# A nanobody against Immunity protein 50

## The starting design

The target was Immunity protein 50 from Eubacteriales, possibly a single domain of the full protein, and the binder was a nanobody (VHH) of 126 residues. Structures and outcomes alike are in silico predictions, with binding judged from a model's assessment of the interface.

Target sequence: MFEGIDNAVVIKNIFGDKNVFEKAELINVNWQMIDSRIELSILVHDEPTKVPKKWGVFESVYVRLEFYGLNYLRIDVKEDKPRIEKFTMQSNSDKYCCKISMSDEQEIQCTFEVARIQNIKPFVDKQ

Starting design: QVQLVESGGGLVQAGGSLRLSCAASGRIDSIASMGWFRQAQGKEREFVATIFLSGGTTYYTNSVKGRFTISRDDATNTVYLQMNSLKPEDTAIYYCAASLFGGIEEEREAEGYEYWGQGTQVTVSS

Modelled complex:
């Protein structure tokens, strides 16, 4: 369970208690500077234990994780679809820090007021 | 594995108020959000309001904004819909629903809810 992430229960319901972001692919980063917000689009490849009945055939699970009230952001990414190797959350004095470590020493680190699972849906790679 | 029981429906004059309650039992720790839908005779079930249990974020359909308030009581696992300034157009069966899986954008559709109560009738006379 990810402390400090609103709506994280949906991840638990679909995948159990696994940290599913580890070994997942980061496929989009969208920094909304006017809103002090960053959006991460993540493909989870772990096998779900339970899925919504309305999901049909799919290859992976798309998750959009959003961070609001951004105080600090560091992005060090190279080309390629980085795989997440470590996903950690820490809490200090009512602020949260997220550190995402990826292959080839790539990372994203941010501090924020709110994190939220904003979208979760089945994903099929069309090409 | 989740049971939902609505109460508080009834007959009320236009301009009046009602408070609906939905008590959840069973595996309530798996619930992501709870909401209210309504179905008028001869119409499709439509979204009214939802509350996300982590963080307390709420959403309302436009026709009820400013008149209806959704809230929760964590101690009793109960969600309320306070309905003020009621209109005859609010007449419907009101259903409580719970979602285990949906993202916030998907909670406005009935298909995003896995558990439903039996419904409570609200009738607003002119």

Residues are numbered sequentially along each chain, not by an antibody numbering scheme.

The starting design sat on the target mainly through CDR3. Binder F101 rested against target N13 and I14, which lie in a helix, and against K50 and P52 in a loop. Binder I104 lay along a target strand, touching R116 and Q118 and making a backbone-to-backbone hydrogen bond with Q118, while binder E105 formed a salt bridge with target R64. The backbones of binder S30 in CDR1 and L100 in CDR3 both hydrogen-bonded to target N13. In CDR2, S54 leaned on target D6.

Each mutant was made from, and compared with, the best design up to that point, called the working design.

## CDR1, CDR2 and the base of CDR3

The first mutant combined A32->L in CDR1 with F52->W in CDR2 and was expected to reduce affinity sharply. Binder A32 had only grazed target N7, V9 and V10, and binder F52 had only grazed N7. With both side chains enlarged, the nanobody could not be placed on the target with confidence. Crowding is a plausible cause, though this pair alone could not show which mutation was responsible. Neither was kept.

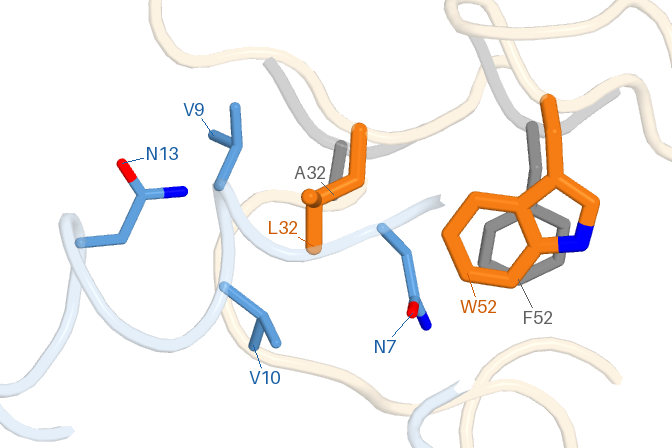
A32->L and F52->W near target N7, V9, V10 and N13, with old side chains in gray, new ones in orange and target residues in blue. Dashes in these pictures mark polar contacts in a single prediction; the text goes by what most predictions agree on, which may be fewer bonds.

Y115->Q, at the base of CDR3, left predicted affinity essentially unchanged. Neither the tyrosine nor the glutamine kept up a contact with the target, so exchanging an aromatic ring for a polar amide apparently mattered little here. The working design retained Y115.

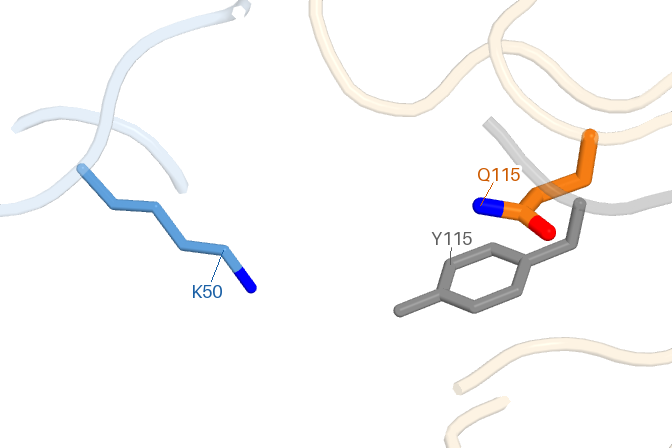
Y115->Q, shown with target K50.

A32->W on its own was computed to be highly unfavorable. In place of the alanine's light touch on target N7, V9 and V10, the tryptophan gave a complex with no reliable binding arrangement. Since binder F52 was unchanged, a mutation at position 32 was enough to do this. The likely reading is that alanine occupied a tight space facing the start of the target helix, and that its faint contacts did not mean there was room to fill. A32 stayed.

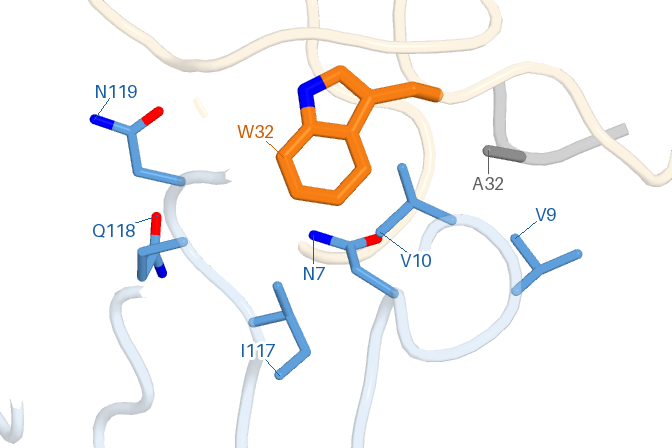
A32->W with target N7, V9, V10 and I117 to N119.

## CDR3 along the target's strand, helices and loops

I104->Y was expected to enhance affinity. The tyrosine preserved the isoleucine's packing against target R116 and Q118, as well as the backbone hydrogen bond with Q118, and it also reached target N7. A flat ring with a polar tip suits a surface of arginine and amide side chains, since it can lie against them without being wholly hydrophobic. The longer reach, linking the strand to the N7 loop, probably accounted for the gain. This mutant became the working design.

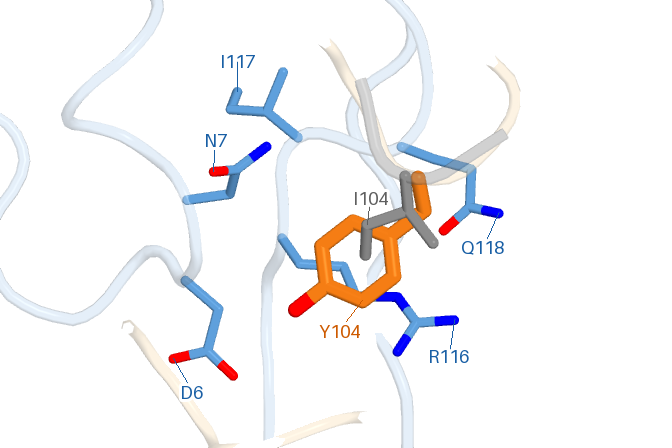
I104->Y beside target D6, N7, R116, I117 and Q118.

The pair F101->Y and E105->D ranked better than that design. At binder position 101, phenylalanine had touched target N13, I14, K50, V51 and P52, whereas tyrosine kept only N13, I14 and P52. At position 105, the shorter aspartate retained the salt bridge to target R64 and the hydrogen bond to N119. The glutamate's packing and backbone pairing with Q118 gave way to a different hydrogen bond with that residue.

Elsewhere, the backbone of binder E111 gained a hydrogen bond to target K54, and binder F52 lost its packing on N7. These shifts suggest that the loops settled a little differently, but the contacts offer no clear explanation, and neither mutation can take the credit alone. Both were carried forward.

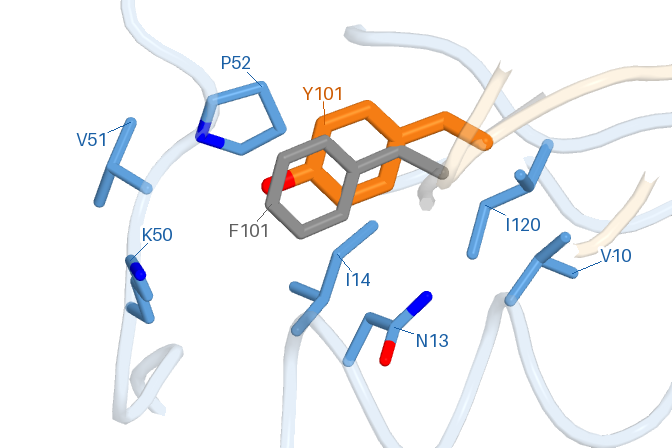
F101->Y among target V10, N13, I14, K50, V51, P52 and I120.

With G112->N, later in CDR3, the nanobody was expected to be a stronger binder. Glycine had scarcely met target K54, while asparagine formed a hydrogen bond with it. An asparagine amide can accept a hydrogen bond from lysine, and the residue also tolerates many of the backbone shapes that glycine adopts. It seems to have added a polar contact at little cost to the loop. N112 joined the working design.

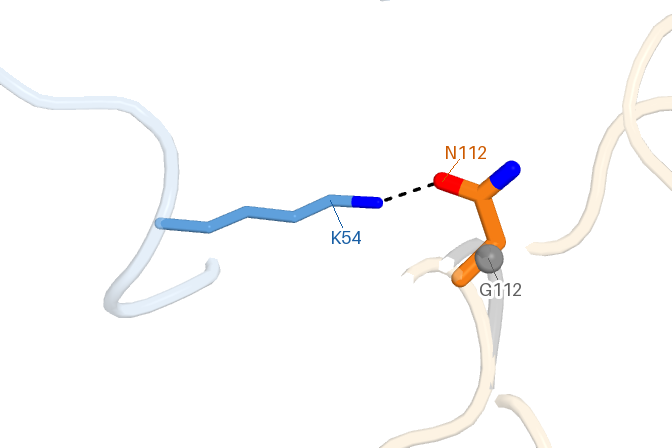
G112->N next to target K54.

## Around target N7, N13 and K54

A32->P ranked far worse than the working design. Proline packed against target V9 and V10 more substantially than alanine had, but the backbone hydrogen bond from binder S30 to target N13 disappeared. Binder R27 also moved away from the like charge of target K50, with no evident benefit. Proline restricts the backbone and lacks an amide hydrogen, so it may have bent CDR1 out of position. Taken with the leucine and tryptophan mutants, this suggested a site with little tolerance for added bulk or altered shape. Alanine was retained.

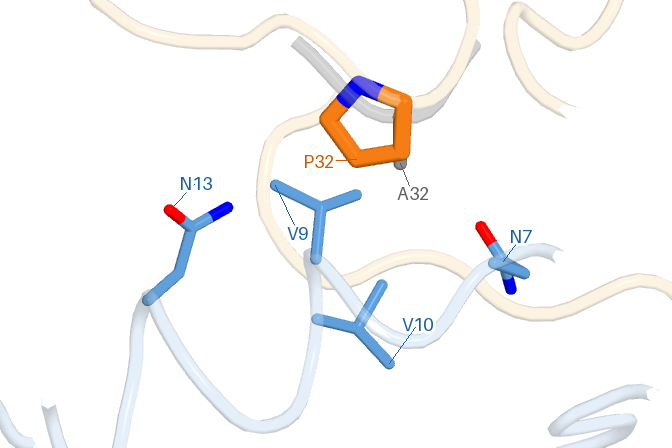
A32->P facing target N7, V9, V10 and N13.

E111->D in CDR3 was computed to be about neutral. The aspartate kept the backbone hydrogen bond to target K54 and added a salt bridge with it, and binder Y101 picked up packing on target V51. These additions brought no predicted advantage, perhaps because a charge pair exposed to water gains little over the separately solvated groups. E111 remained in place.

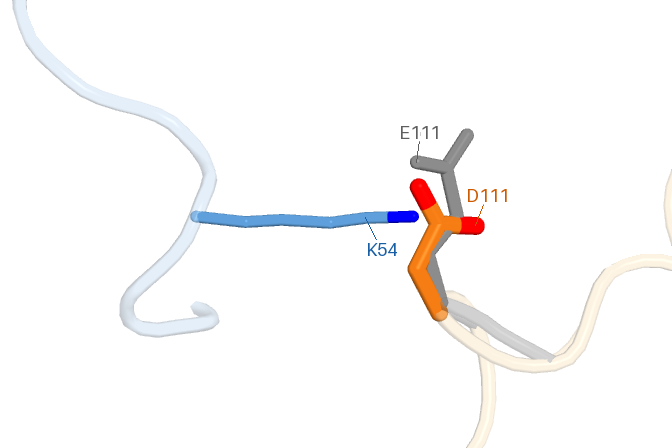
E111->D alongside target K54.

L100->Y, also in CDR3, was expected to reduce affinity. Both leucine and tyrosine hydrogen-bonded to target N13 through the backbone, and the ring found no new partner. The contacts therefore do not explain the loss, although a bulky aromatic group may have fitted poorly among the nanobody's own loops. The mutation was dropped.

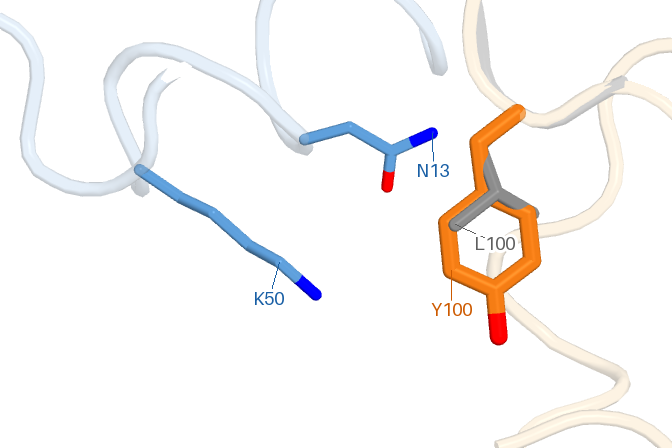
L100->Y with target N13 and K50.

Combining S30->T in CDR1 with E111->D made no appreciable difference to predicted affinity. Threonine maintained the serine's backbone hydrogen bond to target N13, as might be expected of a contact that does not use the side chain. D111 again formed a salt bridge with target K54, this time without the backbone bond. Binder Y101 gained packing on target V51, binder D105 gained packing on N119, and binder R27 no longer sat close to target K50. As E111->D alone had also been neutral, threonine appeared to be tolerated at position 30. Neither mutation was adopted.

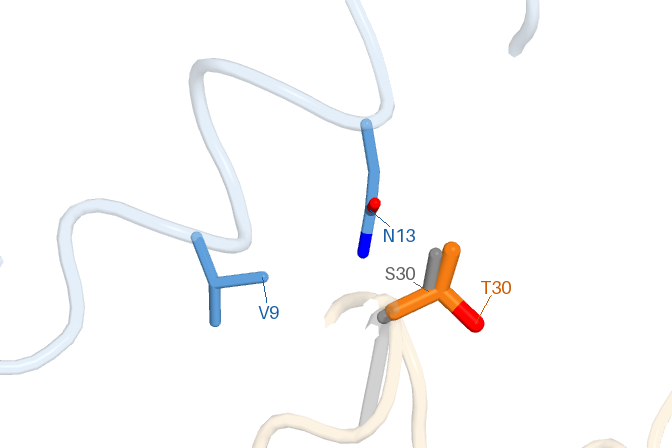
S30->T near target V9 and N13.

The CDR2 mutant S54->H was expected to be a weaker binder. In the working design, the serine hydrogen-bonded to the backbone of target N7. Histidine gave up that bond and rested on target V9 instead, while binder D105 gained packing on N119. A small hydroxyl can approach a backbone more easily than an imidazole ring can, and the new packing apparently did not make up for the lost bond. S54 was kept.

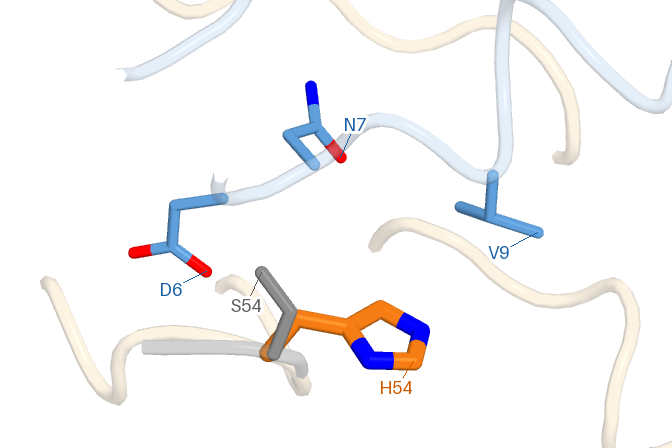
S54->H by target D6, N7 and V9.

L100->V together with E106->D ranked level with the working design. Valine preserved the backbone hydrogen bond to target N13. At binder position 106, either acid merely brushed target N119, and the one new contact was binder D105 packing on N119. Set beside the tyrosine mutant, this suggested that position 100 accepted a smaller aliphatic residue more readily than a large ring, though valine was not tried alone. The working design stayed as it was.

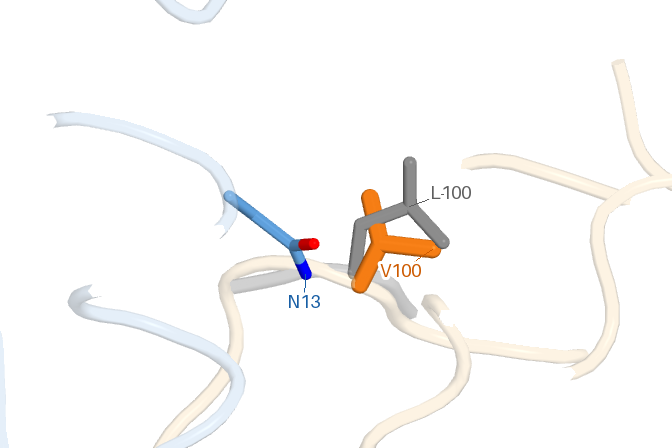
L100->V beside target N13.

## The middle of CDR3

Y101->V was computed to be unfavorable. The tyrosine had spanned target N13, I14 and P52, but valine reached only I14. Both aromatic residues seen at this position had bridged the helix and the P52 loop, and a short branched side chain was probably too small to do so. Y101 was retained.

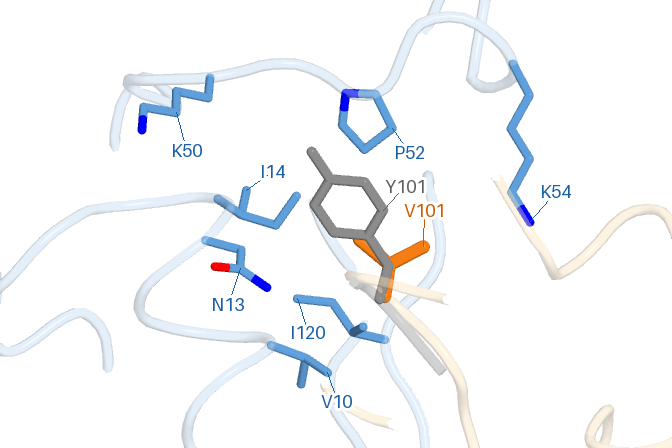
Y101->V with target V10, N13, I14, K50, P52, K54 and I120.

D105->G was expected to leave affinity about where it was. Glycine lost both the salt bridge to target R64 and the hydrogen bond to Q118, and it made no lasting contact in their place. The salt bridge had been present since the starting design, yet it appeared to contribute little overall, possibly because the cost of stripping water from the charges offset their attraction. With no gain from the mutation, D105 stayed.

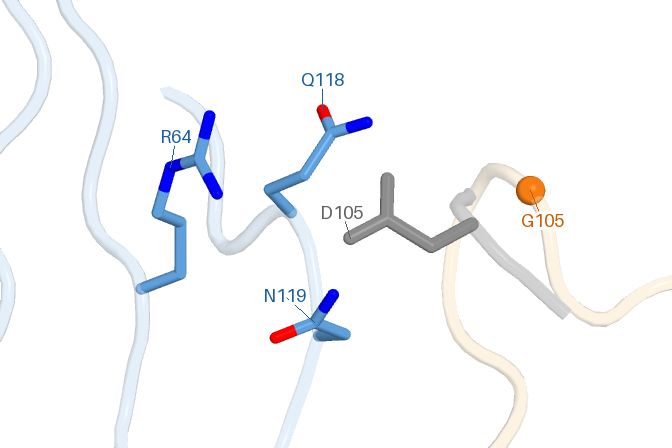
D105->G opposite target R64, Q118 and N119.

D105->E paired with E111->S also ranked about the same as the working design. The glutamate kept the salt bridge to target R64, lost the hydrogen bond to Q118 and came close to the like charge of target E66. Serine at binder position 111 lost the backbone hydrogen bond to target K54 and only grazed that residue. The indifference of position 105 hints that the earlier gain from F101->Y and E105->D owed more to the tyrosine, but that mutation was never isolated. Neither new mutation was carried forward.

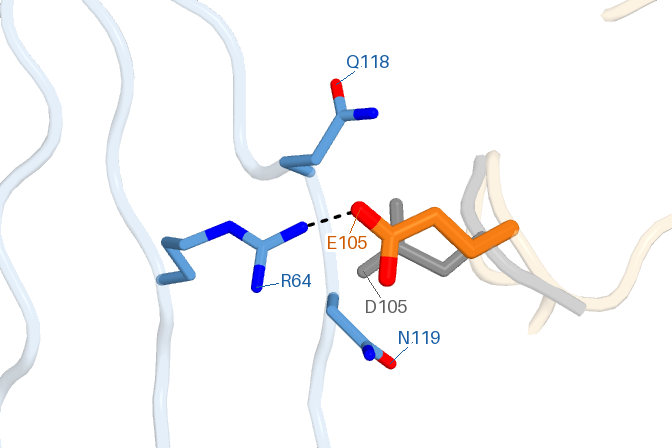
D105->E with target R64, Q118 and N119.

## The resulting design

The best design overall was the one reached with G112->N. It carried F101->Y, I104->Y, E105->D and G112->N, all in CDR3. It was expected to be a much stronger binder than the starting design, although its interface was predicted with only moderate confidence.

Final design: QVQLVESGGGLVQAGGSLRLSCAASGRIDSIASMGWFRQAQGKEREFVATIFLSGGTTYYTNSVKGRFTISRDDATNTVYLQMNSLKPEDTAIYYCAASLYGGYDEEREAENYEYWGQGTQVTVSS

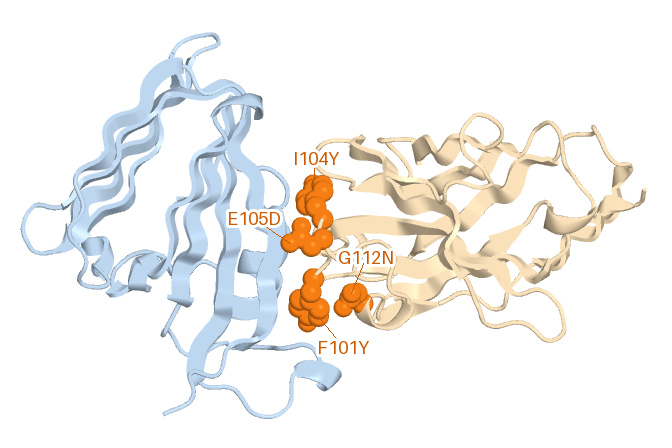
The whole final complex, with the target in pale blue, the binder in pale orange and the side chains that differ from the start as orange spheres.

## What this target wants from a binder

The predictions favored two aromatic anchors in CDR3. Binder position 101 called for a ring large enough to cover target N13, I14 and P52. Position 104 did better with tyrosine, which lay on target R116 and Q118, reached N7 and kept the backbone pairing with Q118. Small polar side chains were preferred at two other sites: asparagine at binder position 112 to meet target K54, and serine at 54 to meet the backbone of target N7.

Backbone hydrogen bonds completed the modelled interface, from binder S30 and L100 to target N13 and from binder G102 to target N7. Mutants with threonine at 30 or valine at 100 preserved the N13 bonds at no predicted cost. Salt bridges to target R64 and K54 seemed to count for little, and binder positions 105, 106, 111 and 115 tolerated the substitutions tried.

Above all, the predictions favored keeping alanine at binder position 32, where every mutant carrying leucine, tryptophan or proline ranked far worse. They also argued against histidine at 54, tyrosine at 100 and shrinking the ring at 101 to valine.